The target is a bacterial nucleotidyltransferase domain-containing protein.

Target sequence: MKLKTFHLSNNRKDDVTKSISFVLQARPEIAFAYVFGSFTDDLPIHDVDVGVYLSDARKSPALLYALDLSDNLSRQVHIPVEVTVLNGAPSSFLYHVIKGRLLFIRDEEVYTQVVEDTVRRYLDIRPILRRSTKEAFAS

Starting minibinder sequence: MSKKEKEKKVKEQMERIEEIIELFADLLKSAPENSDKDREIRLLKKVGIRLVARALEELKEIKKQ

The predicted pose of the binder on its target:
């Protein structure tokens, strides 16, 4: 069975973004949030990828939080929404997320620290990844 | 530390500074225009400047060794 594909106008994408942001801003535990992935490109999409960073991830199981929020947002915008809790995510994934579209920032200090840590860790990995690729091609 | 090791560390640190600058240039180009964009740009510039400044201090320490 093929996944349903959505082709959204820029105006519809803006409306979806505003709706998602409104719902998420009502949740004080969310320090900042992004939409990312194909939704932020001019491409057909299967879902809307949303990343949320929690001020205190220990208060709720991340998987259950993400599933509940995904369901809530999907009902609001009538498009599958896939929420990911960003706390503890790999640096390469976090870098991908922050290249997306910022929804809002509630806590600037948390945001700044997360971006700084993400960039630092991501750059620490890049020399290793480049060396492995180079050695594979040279052999 | 040997001279060869020092030269390698200096080169690697210079490349790291360049990568920080390129990465933030990319991040600053990708965000759409809106009121939250100004806040995002300000914070990304703050982080970028902080990371470059730290890397430059580390470069100075490597050169002293």

Every structure and binding outcome described here comes from computation, not from experiment.

## Variant 1: R16Q, F24V, R39W

On the binder's first helix, R16 forms a salt bridge with target D124, and F24 rests against target V115 and V119. On its second helix, R39 pairs with target E108 and hydrogen-bonds to the backbone of target I105. Together, R16Q, F24V and R39W are predicted to weaken binding greatly.

The binder cannot be placed reliably on the target, so its new contacts are unknown. Removing two charge pairs while shrinking a hydrophobic side chain may take away too much at once. The starting design remains the baseline.

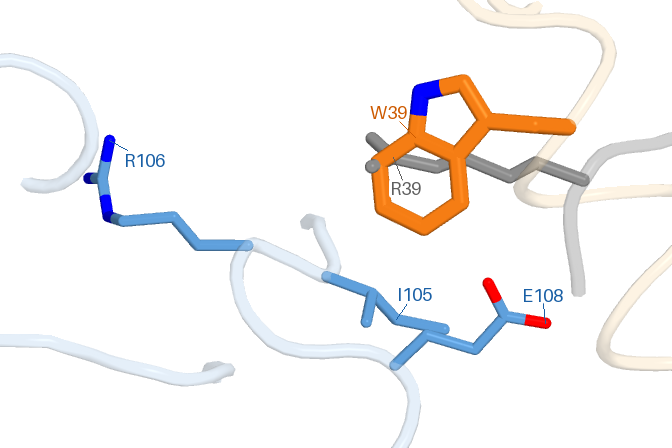
R39W is shown near target I105, R106 and E108, with the old side chain in gray, the new one in orange and target residues in blue. The close-ups each come from a single predicted structure, whose polar contacts are dashed; a bond that most other predictions lack is treated as absent in the text.

## Variant 2: L27F, R54M

Binder L27 lies against target Y95, I98 and K99, while binder R54 pairs with target E116 close to the like charge of target R120. With L27F and R54M, computed binding goes down, and neither mutation is kept.

F27 retains target I98 and K99 but loses Y95, and M54 only grazes the target. Three other first-helix residues also give up contacts. The lost salt bridge at position 54, a disturbance from the larger ring, or both could be responsible.

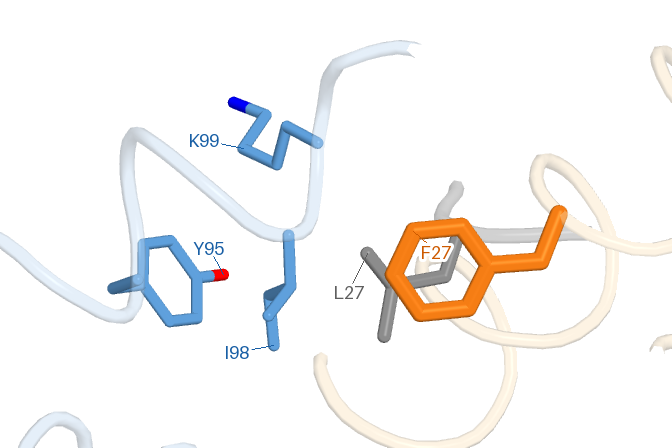
L27F is shown with target Y95, I98 and K99.

## Variant 3: R16L, L27F, E40A

Here L27F accompanies R16L, which removes the partner of target D124, and E40A, which trims a side chain that hydrogen-bonds to target Y34 and touches target L102. Predicted binding is about the same, so the baseline stands.

L16 now meets target L123, and F27 trades target Y95 for V119, while A40 scarcely reaches the surface. The new hydrophobic contacts may offset the polar ones that disappear.

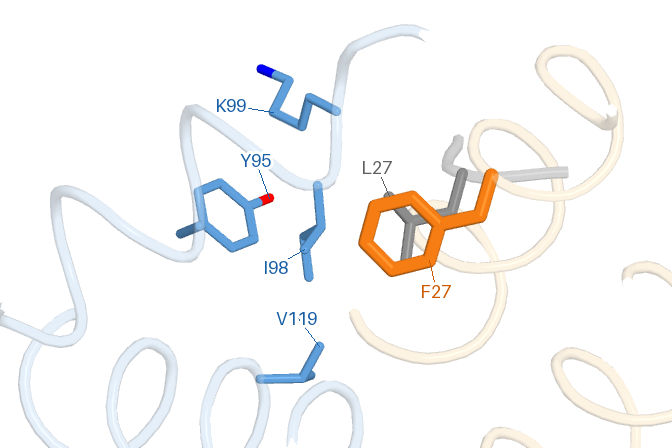
L27F is shown among target Y95, I98, K99 and V119.

## Variant 4: R42N, L43M

These mutations alter neighbors on the second helix: R42 forms a salt bridge with target E108, and L43 sits against target E108 and Y111. The variant comes out far behind in the prediction and is dropped.

N42 makes no lasting contact. M43 keeps the leucine's partners and adds target I105, but binder L44 parts from target V115. The missing charge pair is a plausible cause, although methionine may also fit less well.

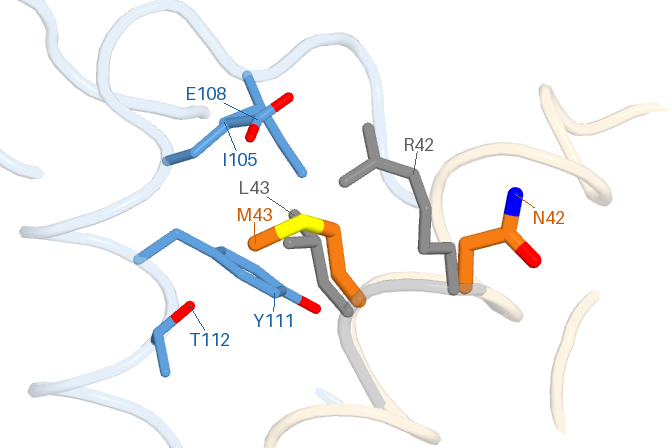
L43M and R42N appear with target I105, E108, Y111 and T112.

## Variant 5: D26E, L43E

D26E lengthens a side chain that hydrogen-bonds to target Y95 and pairs with target K99. L43E puts an acid in place of the leucine beside target E108 and Y111. The combination is expected to hurt binding badly and is discarded.

No dependable bound arrangement emerges. L43E is the likelier culprit, since a carboxylate there would be costly to bury and repelled by target E108, but its effect is not isolated.

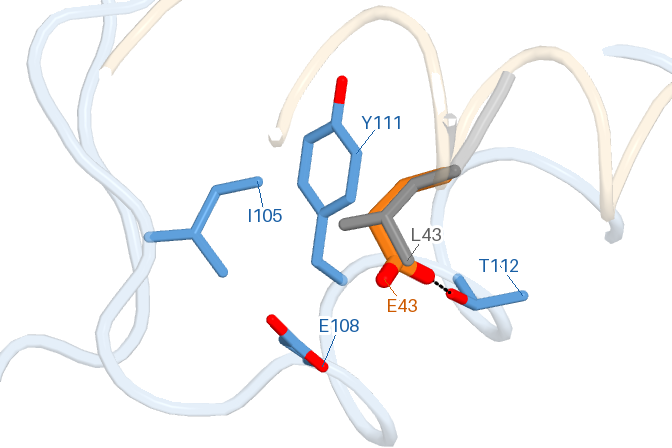
L43E is shown beside target I105, E108, Y111 and T112.

## Variant 6: F24Y, L43I, V47T

Three hydrophobic binder residues change. F24 contacts target V115 and V119, L43 contacts target E108 and Y111, and V47 contacts target T112, V115 and E116. Computed binding falls sharply, leaving the baseline as it is.

Y24 no longer holds onto the target, and T47 keeps only target E116, whereas I43 stays engaged and adds target T112. Both new hydroxyl groups enter near the target's valines, whose side chains offer no hydrogen bonds, and this probably contributes to the loss.

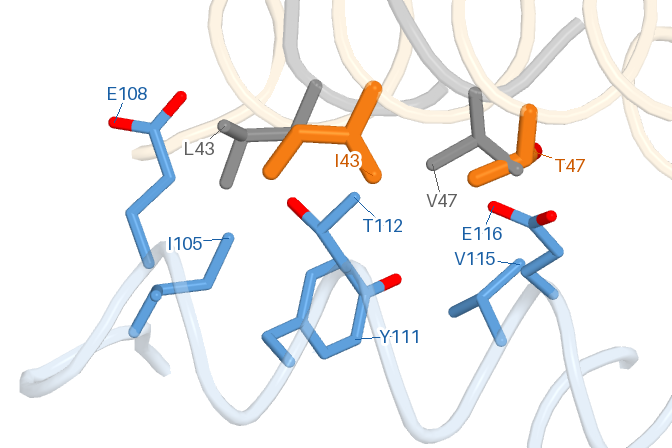
L43I and V47T are shown with target E108, Y111, T112, V115 and E116.

## Variant 7: L27V, L51V

Two binder leucines become valines: L27, next to target Y95, I98 and K99, and L51, next to target E116 and V119. This is predicted to impair binding severely, so both leucines stay.

The modelled complex is too uncertain to reveal contacts. Valine is shorter than leucine and less favorable in a helix, so reach and helix stability may both suffer.

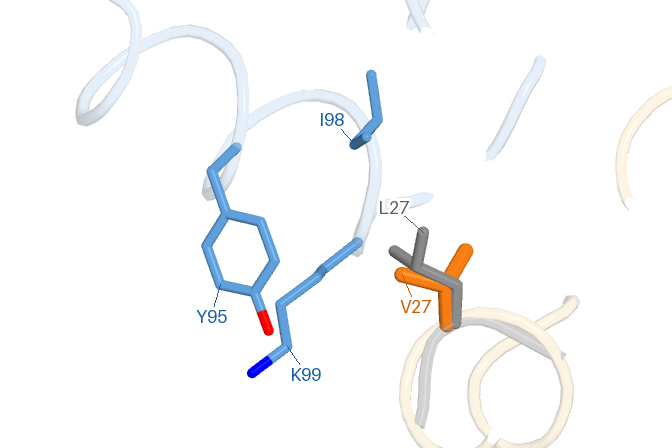
L27V appears beside target Y95, I98 and K99.

## Variant 8: L23I, S30N

Binder L23 nestles among target Y95, V119, Y122 and L123, and binder S30 hydrogen-bonds to the backbone of target K99. With L23I and S30N, computed binding goes up, and this variant becomes the baseline.

I23 keeps all of those partners except Y122, and N30 has no consistent contact. Binder D26 loses its links to target Y95 and K99, and binder L27 also leaves Y95. Isoleucine may suit the shape of the patch, but the contacts do not explain the gain.

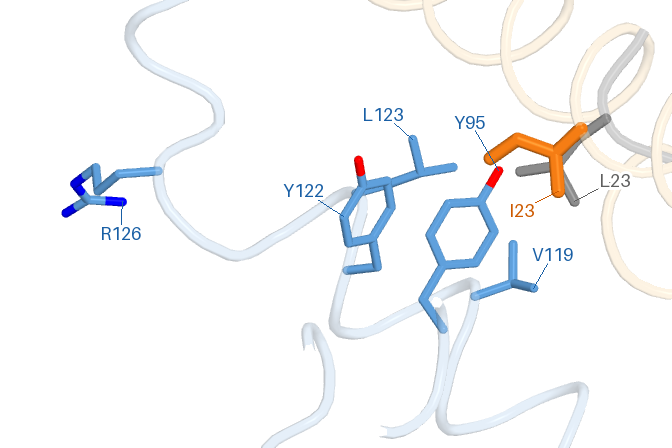
L23I is shown among target Y95, V119, Y122, L123 and R126.

## Variant 9: F24Y, D36S, L43V

D36, in the binder's loop, hydrogen-bonds to the backbone of target I105. It becomes serine, while F24Y alters the ring on target V115 and V119, and L43V shortens the residue on target E108 and Y111. The prediction puts this variant far behind, and it is set aside.

Y24 touches only target V119, S36 meets target L102, and V43 adds target T112. Binder V47 loses target T112 and V115, which suggests that looser packing around V115 is part of the cost.

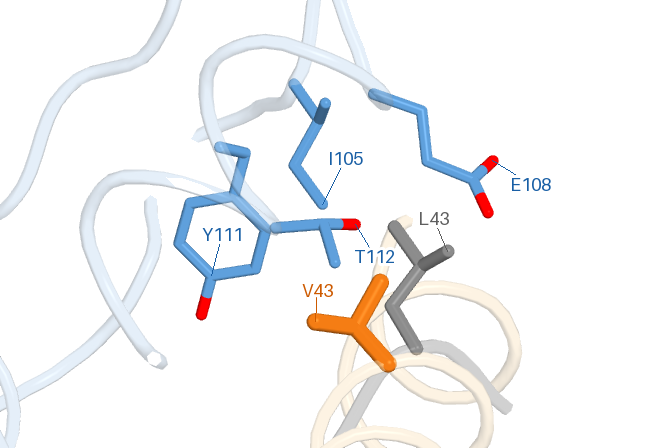
L43V is shown with target I105, E108, Y111 and T112.

## Variant 10: N34R, R50K

Binder loop residue N34 hydrogen-bonds to the backbone of target L102, and binder R50 forms a salt bridge with target E116. Introducing N34R and R50K is predicted to weaken binding greatly, and the baseline holds.

K50 preserves the salt bridge. R34, however, gives up the backbone bond and lies against target R101, bringing two positive charges together. The loop mutation therefore seems the more damaging.

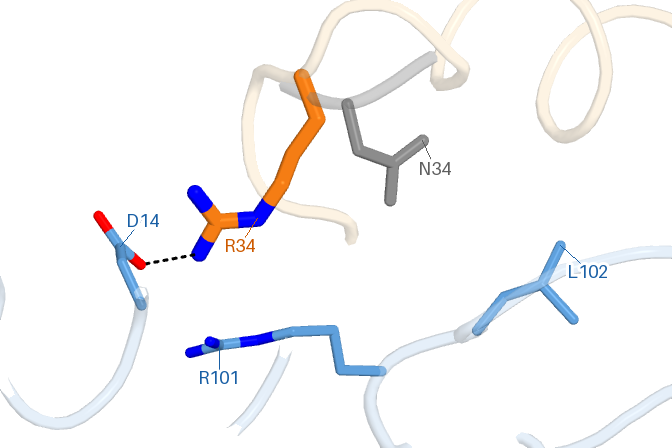
N34R appears with target D14, R101 and L102.

## Variant 11: E15Q, F24Y, D36N

Binder E15 only brushes target K134, F24 covers target V115 and V119, and D36 bonds to the backbone of target I105. When all three are mutated, computed binding drops steeply, so none of the changes is retained.

Q15 remains peripheral, and N36 finds a backbone hydrogen bond at target L103 instead. Y24 again loses target V115. All three variants containing F24Y share that loss and a large predicted setback, which points toward phenylalanine here, although the mutation is never made alone.

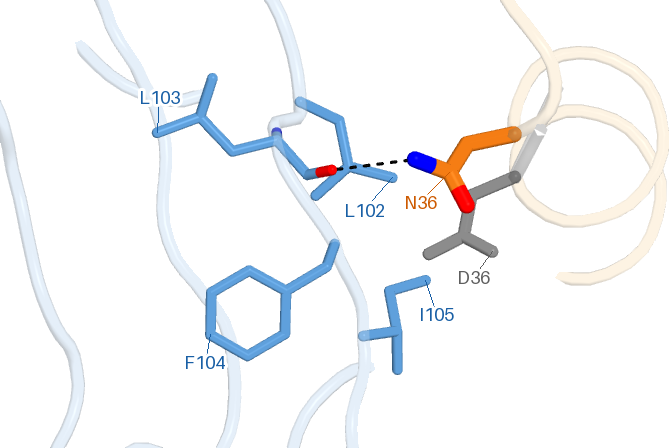
D36N is shown along target L102, L103, F104 and I105.

## Variant 12: E40R, L51E, R54M

Each mutation changes a charge on the binder. E40 touches target L102, L51 lies on target E116 and V119, and R54 pairs with that same E116. The set is expected to hurt binding severely and is not carried forward.

No trustworthy placement of the binder results. E51 would put an acid against a valine and another acid, and R40 would add positive charge near target K99 and R101. Either could be disruptive, as could the lost salt bridge.

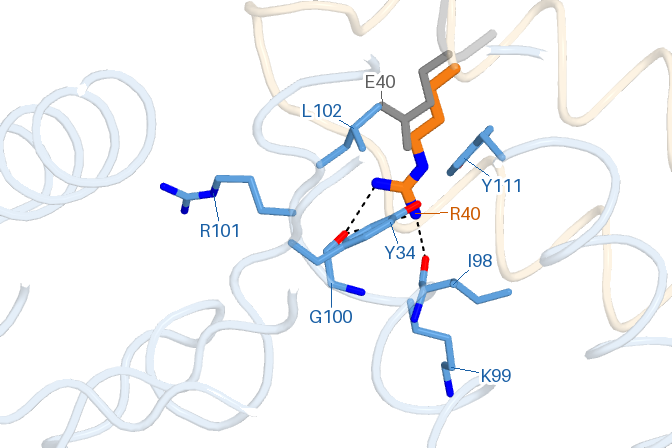
E40R is shown near target Y34, K99, R101, L102 and Y111.

## Variant 13: E19D, L27F, V47S

In the baseline, binder E19 touches target L123, L27 touches target I98 and K99, and V47 touches target T112, V115 and E116. The three mutations leave predicted binding essentially level, and the baseline is unchanged.

D19 stays on target L123, while F27 gains target Y95 and V119 and leaves K99. S47 gives up target T112 and V115 but hydrogen-bonds to E116. The wider reach of the ring and the new hydrogen bond may balance the lost packing.

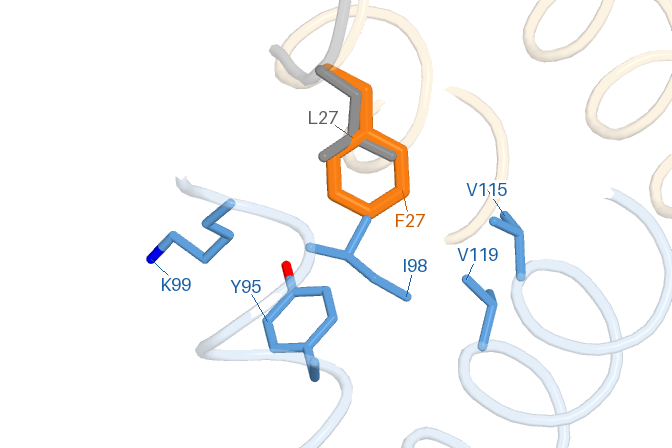
L27F appears among target Y95, I98, K99, V115 and V119.

## Variant 14: E12D, K37P, R50K

Binder E12 and K37 have no persistent contact with the target, whereas R50 pairs with target E116. E12D, K37P and R50K are together predicted to improve binding, and all three enter the baseline.

K50 keeps the salt bridge and also lies against target E116, while D12 and P37 stay off the interface. The binder's loop shifts its contacts: N34 meets target R101, and both N34 and D36 lose their bonds to the target backbone. Proline at the start of the second helix may steady the turn, but no single mutation can be credited. The presence of R50K here adds to the suspicion of N34R in variant 10.

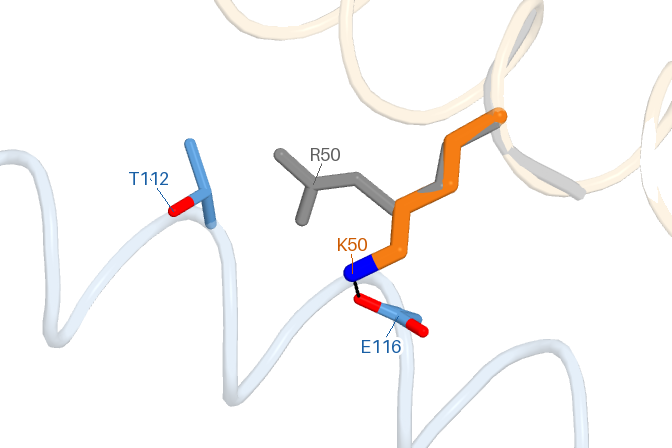
R50K is shown with target T112 and E116.

## Variant 15: N30L, E40Q, R54E

Binder N30 and R54 now only skim target K99 and R120, respectively, and binder E40 rests on target L102. With N30L, E40Q and R54E, the design comes out ahead in the prediction and becomes the baseline.

L30 settles against target K99. Q40 keeps target L102 and hydrogen-bonds to target Y34 and Y111, a role that suits an amide able to both donate and accept. E54 forms a salt bridge with target R120, though it also sits near the like charge of target E116. Each mutation adds an interaction, so any of them may contribute.

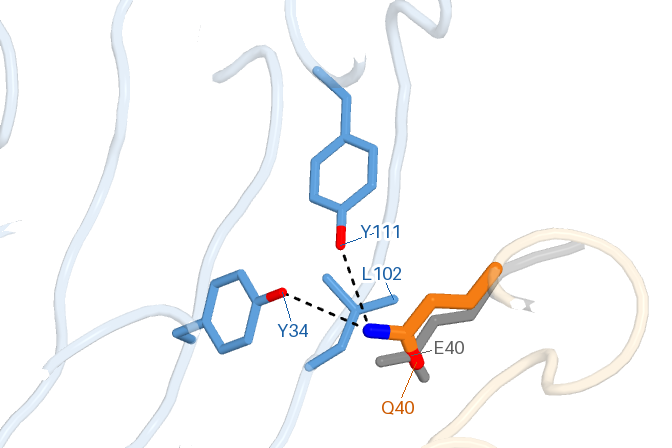
E40Q is shown with target Y34, L102 and Y111.

## Variant 16: E19D, L27F, V47S

The mutations of variant 13 return on the updated baseline. Binder E19 now pairs with target R126 and R130 as well as touching L123, while binder L27 and V47 have the same partners as before. Computed binding hardly moves, and the mutations are not adopted.

The shorter D19 loses target R126, F27 adds target Y95 and V119, and S47 again exchanges packing for a hydrogen bond to target E116. Gains and losses appear to cancel.

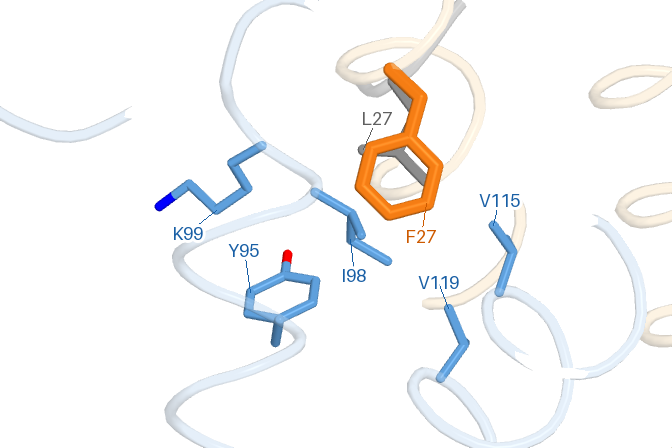
L27F is shown against target Y95, I98, K99, V115 and V119.

## Variant 17: N34R, V47S

Binder N34 lies against target R101 and L102, and binder V47 against target T112, V115 and E116. N34R with V47S is predicted to impair binding, so the baseline stays.

R34 keeps only target R101, and S47 hydrogen-bonds to target E116 while losing its other partners. Both variants with N34R fall behind, suggesting that arginine is ill suited beside target R101. V47S may also carry a cost when F27 is absent.

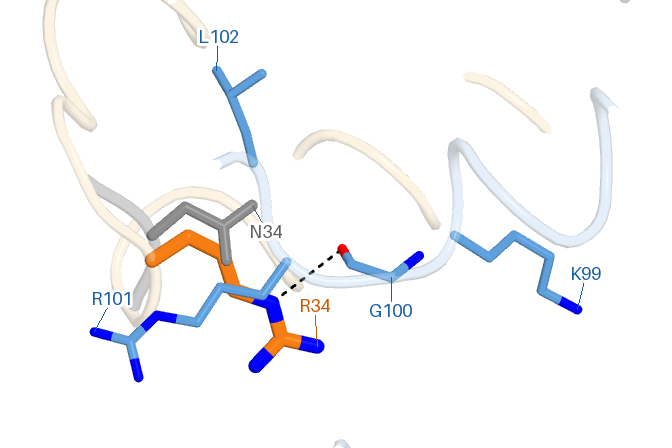
N34R appears beside target K99, G100, R101 and L102.

## The resulting design

The best design overall is variant 15, whose predicted binding is far stronger than that of the start and whose interface is modelled with confidence. Relative to the starting sequence, it carries E12D, L23I, S30L, K37P, E40Q, R50K and R54E.

Final sequence: MSKKEKEKKVKDQMERIEEIIEIFADLLKLAPENSDPDRQIRLLKKVGIKLVAEALEELKEIKKQ

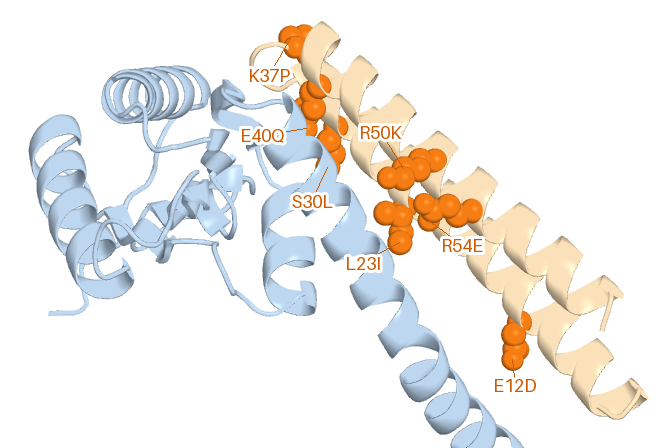
The whole final complex is shown with the target in pale blue, the binder in pale orange and side chains that differ from the start as orange spheres.

## What this target wants from a binder

The predictions favor a hydrophobic center built from both binder helices. I20, I23, F24 and L27 cover target Y95, I98, V115, V119, Y122 and L123, with L30 alongside on target K99. L43, V47 and L51 extend the coverage from target I105 and Y111 to V119. Position 27 tolerates phenylalanine in some combinations, without a net gain.

Around this center, the predictions favor complementary polar groups. Acids at binder positions 15, 19 and 54 meet the target's R130, R126 and R120. Binder R16 pairs with target D124, R39 and R42 with target E108, and K50 with target E116. Glutamine at binder position 40 links target Y34 and Y111.

The predictions disfavor tyrosine or valine at binder position 24, arginine at 34, replacement of L43, and shorter or acidic residues at 51. Because every variant combines mutations, these preferences remain inferences from the pattern of computed outcomes.